Minibinder variants against a Streptomyces alpha-amylase

The target is an alpha-amylase from Streptomyces, and the sequence shown may be only one domain of it.

Target sequence: MAVLTTAGAAAAAPAAGEGESAPGCVQYAATWRYTHVTNACDTAYRLTVEYTDGTAVPCRDAQPGATVTFPGYGPGGNGVLRVRLCQPPR

Starting binder sequence: DNSAKLEREVQRLINQFAFHMDQAMEEIKKALKSKSAKAILDIMKKLAKIDDEFQREIEEAGENGSDPRKVFDKYMKLFLEAFGAFMASQ

A model of the two together, with the target as the first chain:
């Protein structure tokens, strides 16, 4: 498998450790109000965004080729730590 | 079934609204050279408030089975009225 590593944050997966980072074929772009996440993989994923301010956002299903939109920006701004896979409860 | 179809429609409408909000920010950036800092901050605050309310109501429509297109139309009208007034002002 020659698939790219995790996209998003500048560093490798952070020490936060909750859940698995999305594969490198999952890409994102942040704008003033949203994070737009594109699943460029061949596999559907259920995704969420981890923000620097800890804002919780719901998980969304992303089919191959789909772009899904996450909120999470307030008047003070925010940053994306990573896009991660959502896991079902154990 | 209808629940999954509703979720996909909600996601599609969120993507559409977000696209318009992002386009509005690009126009606001161009207006920096011709409008006061106060006018810029006021429109950003007003649009952010409209978006906050849209996000809440569109998610509620998805949860309770009400028509998300009506929510989208309501907030798109509010967005266009606010942004149109901003663009038409001095």
């Amino acid at each position: 498998m020659a698939v790219l590593t995790t996209a998003g944050a500048a560093a490798a997966a952070p020490a936060a450790g909750e859940g698995e980072s999305a594969p490198g074929c999952v890409q994102y772009a942040a704008t003033w109000r949203y994070t737009h996440v594109t699943n460029a993989c061949d596999t559907a994923y259920r995704l969420t965004v981890e923000y620097t301010d800890g804002t919780a956002v719901p998980c969304r299903d992303a089919q191959p080729g789909a772009t899904v939109t996450f909120p999470g920006y307030g008047p003070g701004g925010n940053g994306v730590l990573r896009v991660r896979l959502c896991q079902p409860p154990r | 079934d209808n629940s999954a179809k509703l979720e996909r429609e909600v996601q599609r409408l969120i993507n559409q609204f977000a696209f318009h909000m992002d386009q509005a920010m690009e126009e606001i950036k161009k207006a920096l050279k011709s409008k006061s800092a106060k006018a810029i901050l006021d429109i950003m605050k007003k649009l952010a408030k409209i978006d906050d309310e849209f996000q809440r109501e569109i998610e509620e429509a998805g949860e309770n089975g009400s028509d998300p297109r009506k929510v989208f139309d309501k907030y798109m009208k509010l967005f266009l009225e606010a942004f149109g007034a901003f663009m038409a002002s001095q």

All structures and binding outcomes described here are computed predictions; none has been measured in an experiment.

The first variant carries one mutation in helix 1 of the binder, aspartate 22 to glutamate. It is inferior to the starting design by the score, so the starting design remains the baseline. In the baseline, the binder's Asp22 hydrogen-bonds to Thr31 and His36 of the target and packs against Thr31. Glu22 keeps all of this and adds packing on the target's Tyr34. The losses are elsewhere: the binder's Asn15 no longer bonds to the backbone of Thr67, and the backbones of Met21 and Ala48 lose their hydrogen bonds to Trp32 and Arg33. The extra length of glutamate probably shifts the helix slightly, trading good contacts nearby for a redundant one.

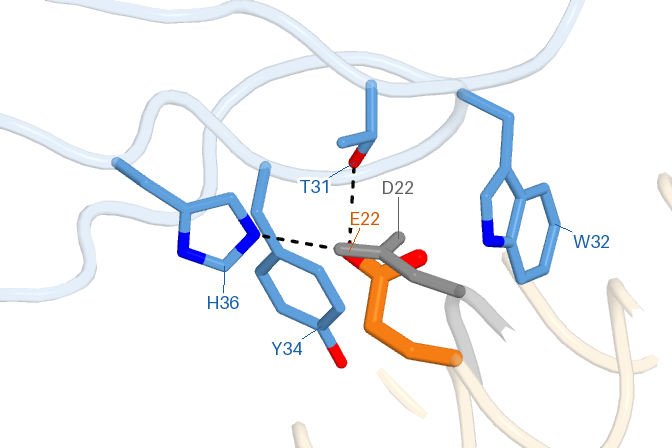
Close-up of aspartate 22 to glutamate, with the old side chain in gray, the new one in orange and the target's Thr31, Trp32, Tyr34 and His36 in blue. Here and below, any dashes link polar atoms that lie close in one sampled model; a bond that most other predictions lack is treated as absent in the text.

The next variant combines two mutations, alanine 18 to threonine in helix 1 and aspartate 51 to glutamate in helix 2. It is far inferior by the score, and the baseline stands. In the baseline, the binder's Ala18 packs on the target's Tyr34, while Asp51 forms a salt bridge with Arg33, hydrogen-bonds to Tyr34 and packs on both. The model of this variant is too uncertain for its new contacts to be read, so the pair of mutations can only be judged together.

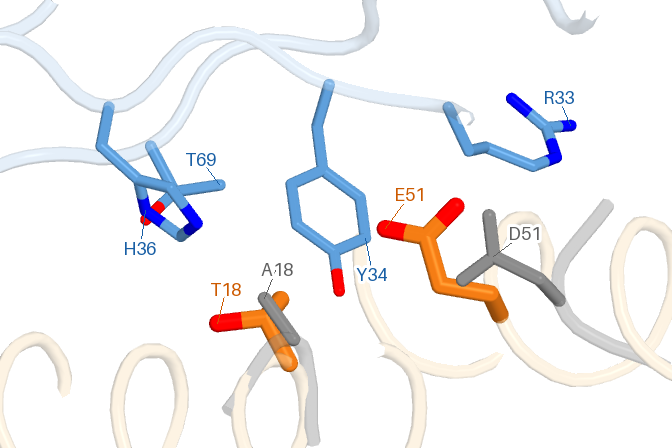
Close-up of aspartate 51 to glutamate and alanine 18 to threonine, near the target's Arg33, Tyr34, His36 and Thr69.

Two mutations in helix 2 follow: methionine 44 to phenylalanine and aspartate 51 to glutamine. Together they are disfavored by the calculation, and neither is kept. Phe44 still packs on the target's Trp32, as Met44 does. Gln51 still packs on Arg33 and Tyr34 and hydrogen-bonds to Arg33, but the salt bridge and the hydrogen bond to Tyr34 are gone. The binder's Met21 and Ala48 also lose their backbone hydrogen bonds, to Trp32 and Arg33 respectively. A neutral amide cannot replace a negative charge beside an arginine, which may account for part of the loss, though the variant does not separate the two mutations.

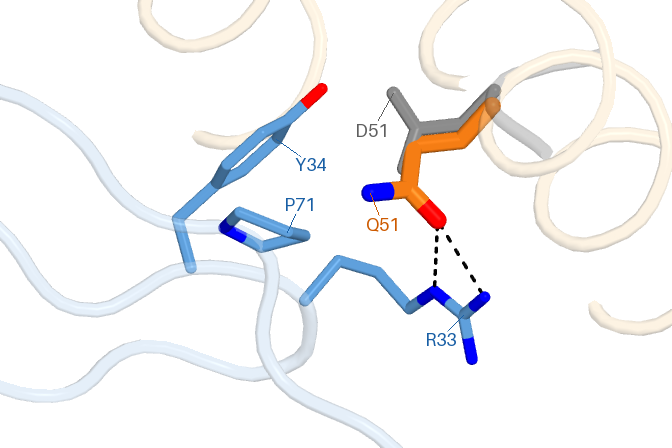
Close-up of aspartate 51 to glutamine, near the target's Arg33, Tyr34 and Pro71.

Helix 1 is changed again at position 22, this time from aspartate to glutamine. The mutation is predicted to be highly deleterious, and Asp22 stays. Gln22 still packs on the target's Thr31 but loses the hydrogen bonds to both Thr31 and His36. Met21 also loses its backbone hydrogen bond to Trp32, and Ala48 its packing on Arg33. Glutamine is as long as glutamate but uncharged, and the glutamate variant kept both side-chain hydrogen bonds with a smaller penalty. The negative charge therefore seems to matter here.

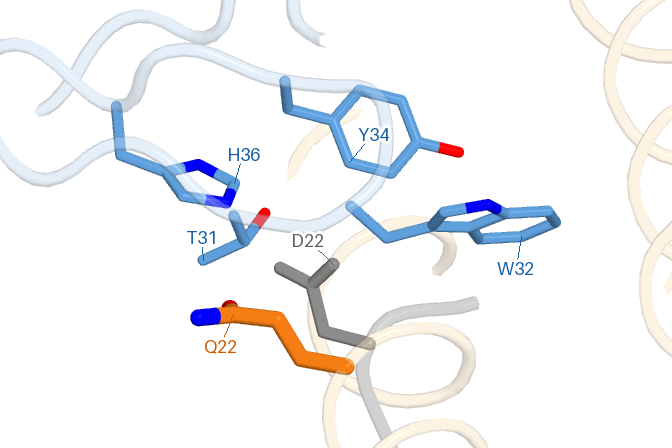
Close-up of aspartate 22 to glutamine, near the target's Thr31, Trp32, Tyr34 and His36.

At position 18 of helix 1, alanine is replaced with phenylalanine. The calculation strongly disfavors this mutation, and the baseline is unchanged. The binder's Ala18 is a small residue resting on the target's Tyr34. With phenylalanine there, the modelled complex is no longer confident enough to show which contacts form. The likeliest reason is size: a large aromatic ring may not fit where a single methyl group sat against the target.

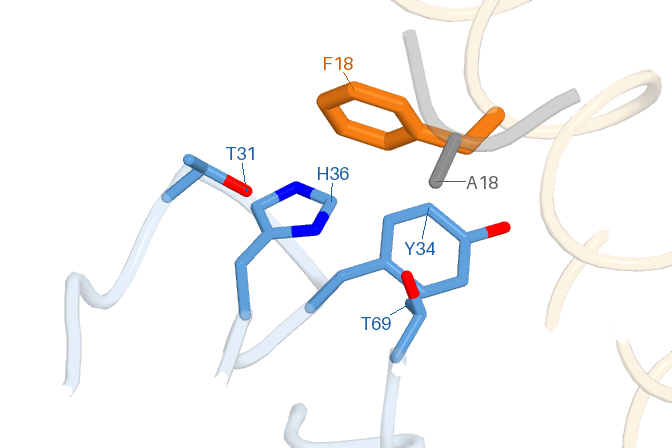
Close-up of alanine 18 to phenylalanine, near the target's Thr31, Tyr34, His36 and Thr69.

Now aspartate 51 to glutamate is tried alone in helix 2. It is inferior by the score and is not carried forward. Glu51 retains the salt bridge with the target's Arg33 and both the hydrogen bond and the packing on Tyr34, but it no longer packs on Arg33. Met21 loses its backbone hydrogen bond to Trp32. The right charge on a longer side chain thus appears to be only a partial substitute. Since the loss is smaller than when threonine 18 came along too, that threonine probably adds harm of its own.

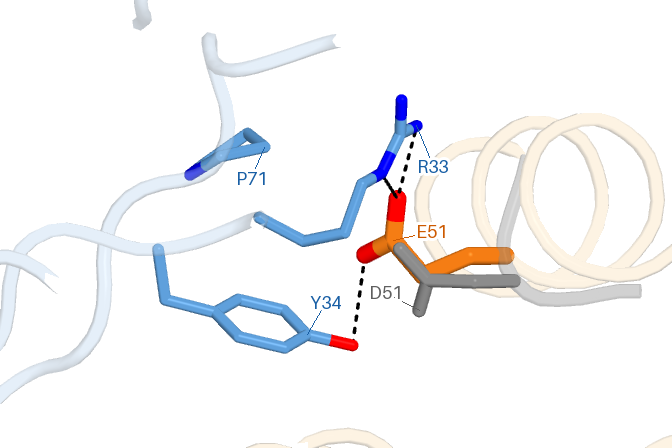
Close-up of aspartate 51 to glutamate alone, near the target's Arg33, Tyr34 and Pro71.

The same position then goes from aspartate to leucine. This mutation is predicted to be highly deleterious, so Asp51 remains. Leucine can neither form a salt bridge with the target's Arg33 nor hydrogen-bond to Tyr34, and the model gives no reliable picture of what it does instead. Putting a nonpolar side chain opposite an arginine is a plausible cause of the large drop.

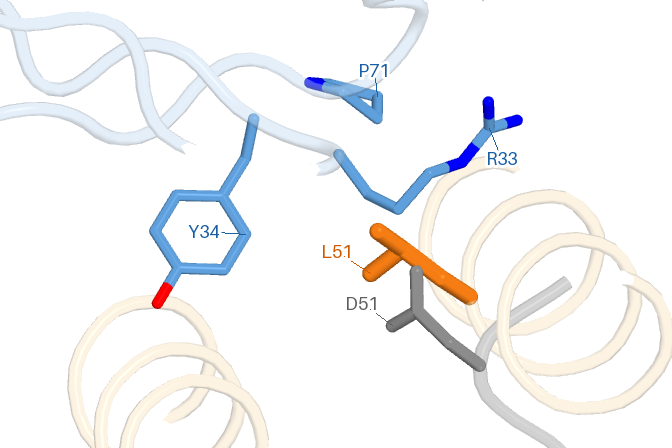
Close-up of aspartate 51 to leucine, near the target's Arg33, Tyr34 and Pro71.

Back in helix 1, aspartate 22 is changed to serine. The variant is far inferior by the score and is set aside. Ser22 makes no lasting contact with the target, so the hydrogen bonds to Thr31 and His36 and the packing on Thr31 all vanish. Asn15's hydrogen bond to the backbone of Thr67 and Met21's backbone hydrogen bond to Trp32 go too. Serine is polar, but it is probably too short, and it lacks the charge.

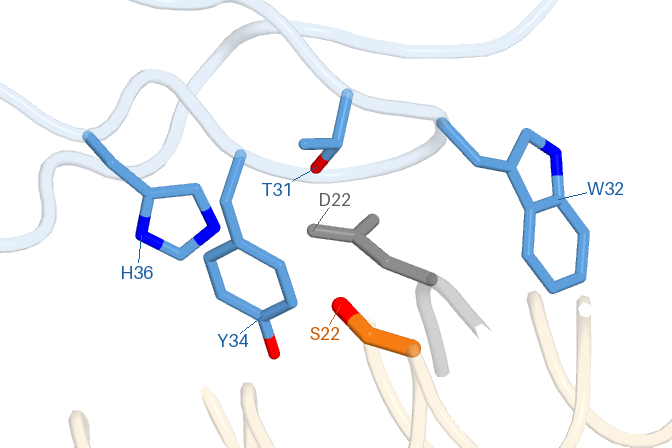
Close-up of aspartate 22 to serine, near the target's Thr31, Trp32, Tyr34 and His36.

Four mutations come together next: glutamine 11 to tyrosine and alanine 18 to leucine in helix 1, with aspartate 51 to alanine and aspartate 52 to serine in helix 2. The combination is strongly disfavored by the calculation, and none of it is retained. In the baseline, Gln11 only grazes the target's Arg60, Asp61 and Val68, while Asp51 and Asp52 each form a salt bridge with Arg33. Removing both negative charges near that arginine is a likely contributor, but the uncertain model does not allow the blame to be divided.

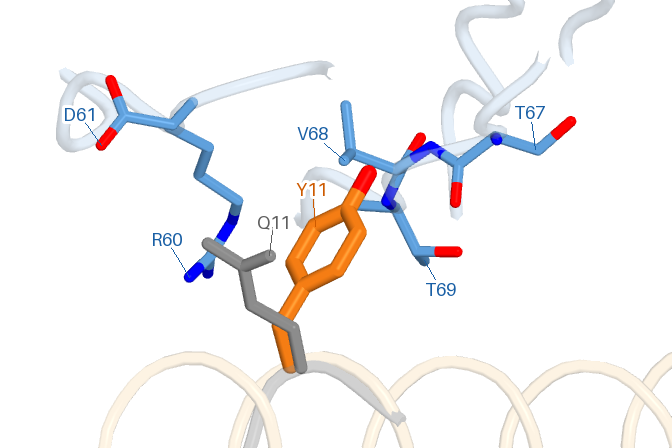
Close-up of glutamine 11 to tyrosine, with the variant laid onto the earlier design's pose, near the target's Arg60, Asp61, Thr67, Val68 and Thr69.

Near the end of helix 2, glycine 62 is replaced with leucine. The mutation is predicted to be beneficial, and leucine 62 becomes part of the baseline. Gly62 makes no steady contact with the target, and Leu62 does little more than graze the target's Arg60. Ala48 even loses its packing on Arg33. The contacts therefore do not explain the gain.

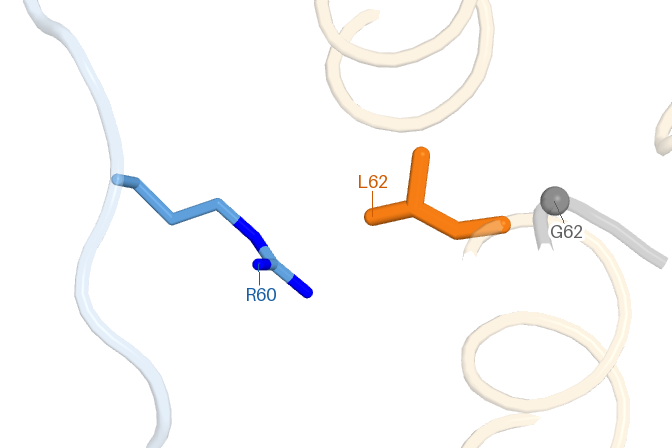
Close-up of glycine 62 to leucine, near the target's Arg60.

On this new baseline, glutamine 11 becomes serine in helix 1 and alanine 48 becomes valine in helix 2. The variant is superior by the score, and both mutations are carried forward. Ser11 only touches the target's Val68 lightly, where Gln11 packed on it. Val48 gives up the backbone hydrogen bond to Arg33 but packs on Trp32 and Arg33. Elsewhere, Asp22 gains a hydrogen bond to Trp32, and Glu59 packs on Pro58. The larger nonpolar side chain beside a tryptophan may well help, although the two mutations were not tested apart.

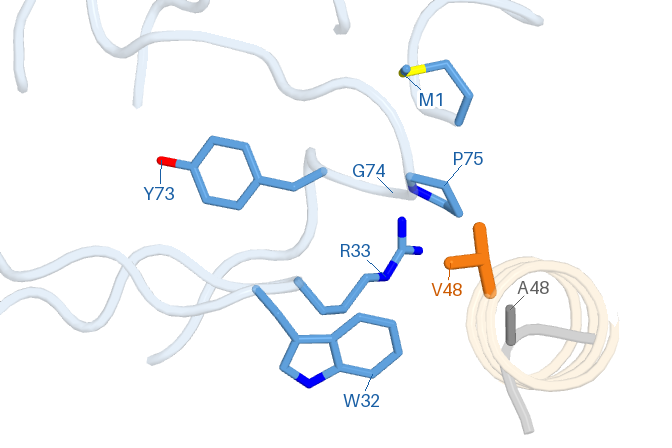
Close-up of alanine 48 to valine, near the target's Met1, Trp32, Arg33, Tyr73, Gly74 and Pro75.

Two helix 1 mutations are then paired, aspartate 22 to glutamate and methionine 25 to valine. The pair is predicted to be highly deleterious, and the baseline keeps Asp22 and Met25. Glu22 holds its hydrogen bonds to the target's Thr31 and His36 and adds packing on Tyr34, but loses the one to Trp32. Val25 still packs on Trp32, while Met21 drops its backbone hydrogen bond to that same residue. Glutamate 22 was already unfavorable on its own in the starting design; how much valine 25 adds is unclear.

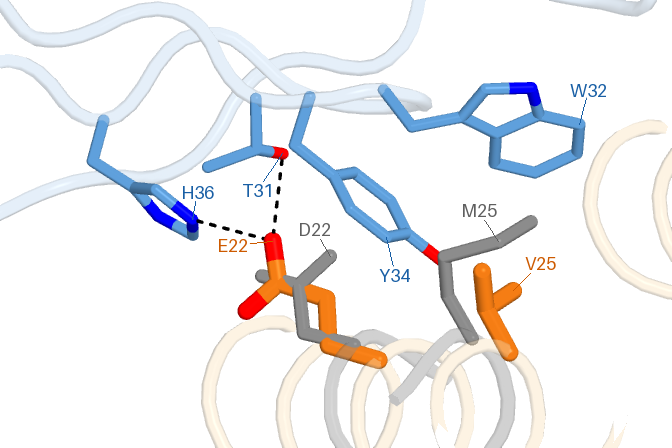
Close-up of aspartate 22 to glutamate and methionine 25 to valine, near the target's Thr31, Trp32, Tyr34 and His36.

Asparagine 15 to aspartate in helix 1 is combined with valine 48 to serine in helix 2. This variant is inferior by the score, and neither mutation is kept. Asp15 still hydrogen-bonds to the target's Thr69, now including its backbone, but loses the backbone of Thr67. Ser48 recovers a backbone hydrogen bond to Arg33 yet gives up the packing on Trp32 and Arg33, and Asp22 loses its hydrogen bond to Trp32. Serine's small, polar side chain offers little to an aromatic surface, which may be part of the cost.

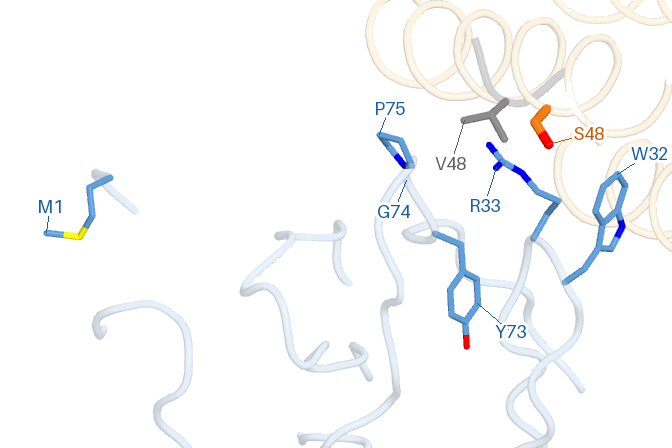
Close-up of valine 48 to serine, near the target's Met1, Trp32, Arg33, Tyr73, Gly74 and Pro75.

Another set of four changes methionine 21 to isoleucine, aspartate 22 to lysine and methionine 25 to tyrosine in helix 1, and aspartate 51 to tryptophan in helix 2. The calculation strongly disfavors it, and the baseline holds. The set alters two residues that pack on the target's Trp32, Met21 and Met25, along with both key aspartates. The new contacts cannot be read with confidence. Reversing the charge at position 22 and removing it at position 51 both probably hurt, but their shares are unknown.

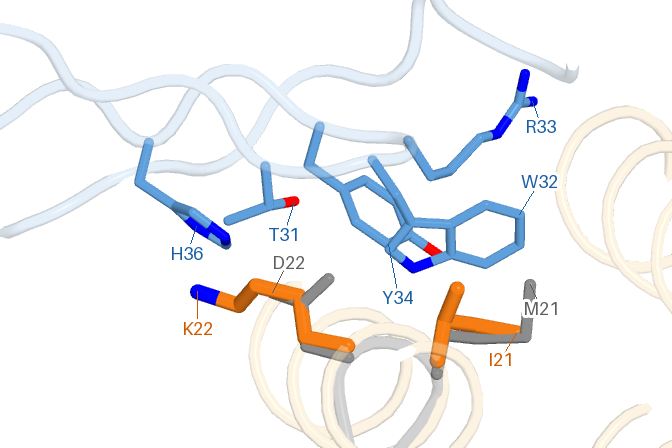
Close-up of aspartate 22 to lysine and methionine 21 to isoleucine, with the variant laid onto the earlier design's pose, near the target's Thr31, Trp32, Arg33, Tyr34 and His36.

Position 48 in helix 2 now changes from valine to aspartate. The mutation is predicted to be deleterious, and Val48 stays. On paper the contacts look richer: Asp48 forms a salt bridge with the target's Arg33 and packs on it and on Pro75, Glu7 packs on Arg60, Asn15 reaches the backbone of Thr69, and Asp22 packs on Tyr34. What disappears is the packing on Trp32. A charged group is a poor match for that nonpolar, aromatic neighbor, and one more salt bridge apparently does not make up for it.

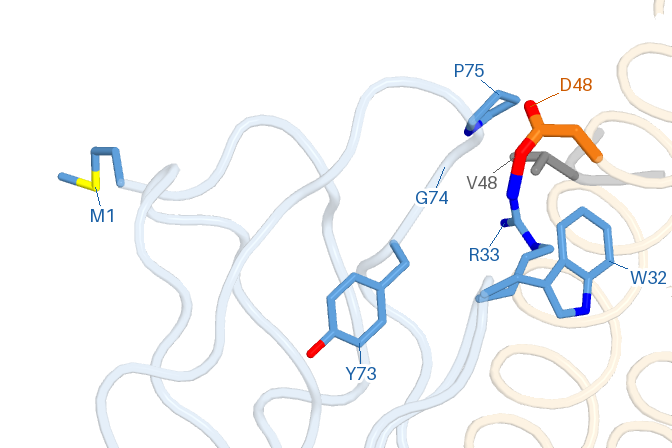
Close-up of valine 48 to aspartate, near the target's Met1, Trp32, Arg33, Tyr73, Gly74 and Pro75.

Further along helix 2, glutamine 55 is changed to arginine. This variant is far inferior by the score and is rejected. Both side chains pack on the target's Pro71, and Arg55 even gains hydrogen bonds to the backbones of Arg33 and Tyr73. However, it brings a positive charge close to the target's own Arg33, and the likely repulsion is the simplest explanation. Asn15's bond to the backbone of Thr67 and Asp22's bond to Trp32 are also lost.

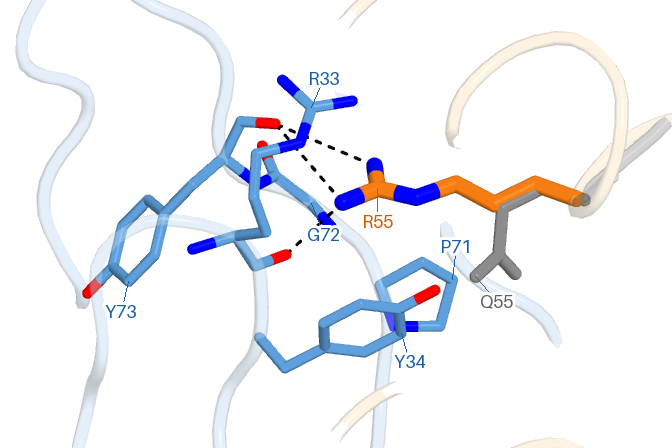
Close-up of glutamine 55 to arginine, with the old binder laid onto the new pose, near the target's Arg33, Tyr34, Pro71, Gly72 and Tyr73.

Methionine 44 to serine and glutamine 55 to glutamate, both in helix 2, are tested as a pair. They are predicted to be highly deleterious together, and the baseline is unchanged. Glu55 packs on the target's Pro71 just as Gln55 does, but Ser44 has no steady contact where Met44 packed on Trp32. Asn15 gains a bond to the backbone of Thr69, whereas Met21's backbone hydrogen bond to Trp32 and Glu59's packing on Pro58 are lost. Losing a large nonpolar side chain from the tryptophan is the more visible change, though glutamate 55 is not cleared.

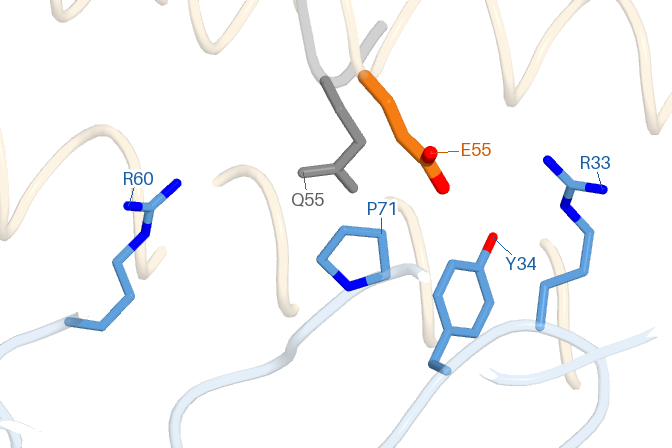
Close-up of glutamine 55 to glutamate, near the target's Arg33, Tyr34, Arg60 and Pro71.

Four helix 1 mutations are made at once: serine 11 to isoleucine, isoleucine 14 to threonine, phenylalanine 17 to valine and methionine 25 to valine. The combination is favored by the calculation, and all four enter the baseline. Ile11 packs on the target's Arg60 and Val68, where Ser11 made only light contact. Thr14 still packs on Thr69, Val17 still only brushes Tyr34, and Val25 still packs on Trp32. Glu7 gains packing on Arg60, Asn15 a bond to the backbone of Thr69, and Asp22 packing on Tyr34, while Met21 loses its backbone hydrogen bond to Trp32. The nonpolar contact from Ile11 is the clearest local gain, but credit belongs to the set.

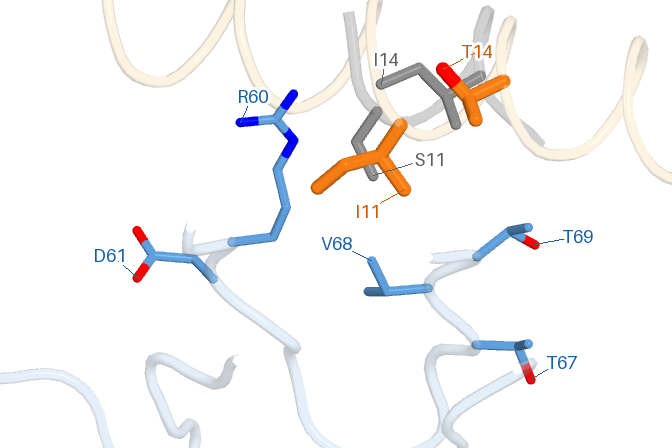
Close-up of serine 11 to isoleucine and isoleucine 14 to threonine, near the target's Arg60, Asp61, Thr67, Val68 and Thr69.

This last variant is the best design overall, predicted to be far superior to the starting one. It differs from the start by isoleucine 11, threonine 14, valine 17, valine 25, valine 48 and leucine 62.

Final binder sequence: DNSAKLEREVIRLTNQVAFHMDQAVEEIKKALKSKSAKAILDIMKKLVKIDDEFQREIEEALENGSDPRKVFDKYMKLFLEAFGAFMASQ

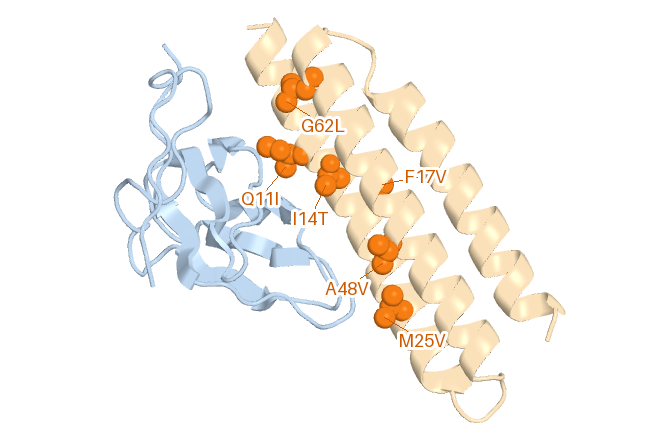
The whole final complex, with the target in pale blue, the binder in pale orange and the side chains that differ from the start as orange spheres.

Taken together, the predictions favor a binder that meets this target with two kinds of surface. Around the target's Trp32 they favor nonpolar side chains, supplied by Met21, Val25, Met44, Leu47 and Val48. At position 48, serine and aspartate both fare worse than valine, although the serine came with a second mutation. Valine at 25 appears in one failed pair and in the best design, so its effect depends on its company or is small.

Beside this patch, the predictions favor aspartate at two positions. Asp22 serves Thr31, Trp32 and His36, and Asp51 serves Arg33 and Tyr34. Glutamate is the milder loss at each when tested alone, and uncharged replacements tested alone are much worse. Asp52 adds a second salt bridge to Arg33, but its importance was never isolated. Position 55 is best left as neutral glutamine, since arginine there is strongly disfavored near Arg33.

At position 18, where helix 1 meets Tyr34 and Thr69, a small alanine is favored; phenylalanine fails badly, and threonine and leucine appear only in failed combinations. Asn15 hydrogen-bonds along Thr67 and Thr69, and its one replacement, aspartate, was tested only in an unfavorable pair. Position 11 seems to suit a modest nonpolar side chain against Val68, though isoleucine was only tried in company. At the edge, Glu7 and Glu59 form salt bridges with Arg46 and Arg60, but neither was varied. Leucine at 62 helps for reasons the contacts do not show.

The main things to avoid are losing the negative charge at 22 or 51, adding positive charge near Arg33, placing bulk at 18, and putting polar groups against Trp32. A new hydrogen bond or salt bridge is not enough by itself: several disfavored variants gained one while losing contacts elsewhere.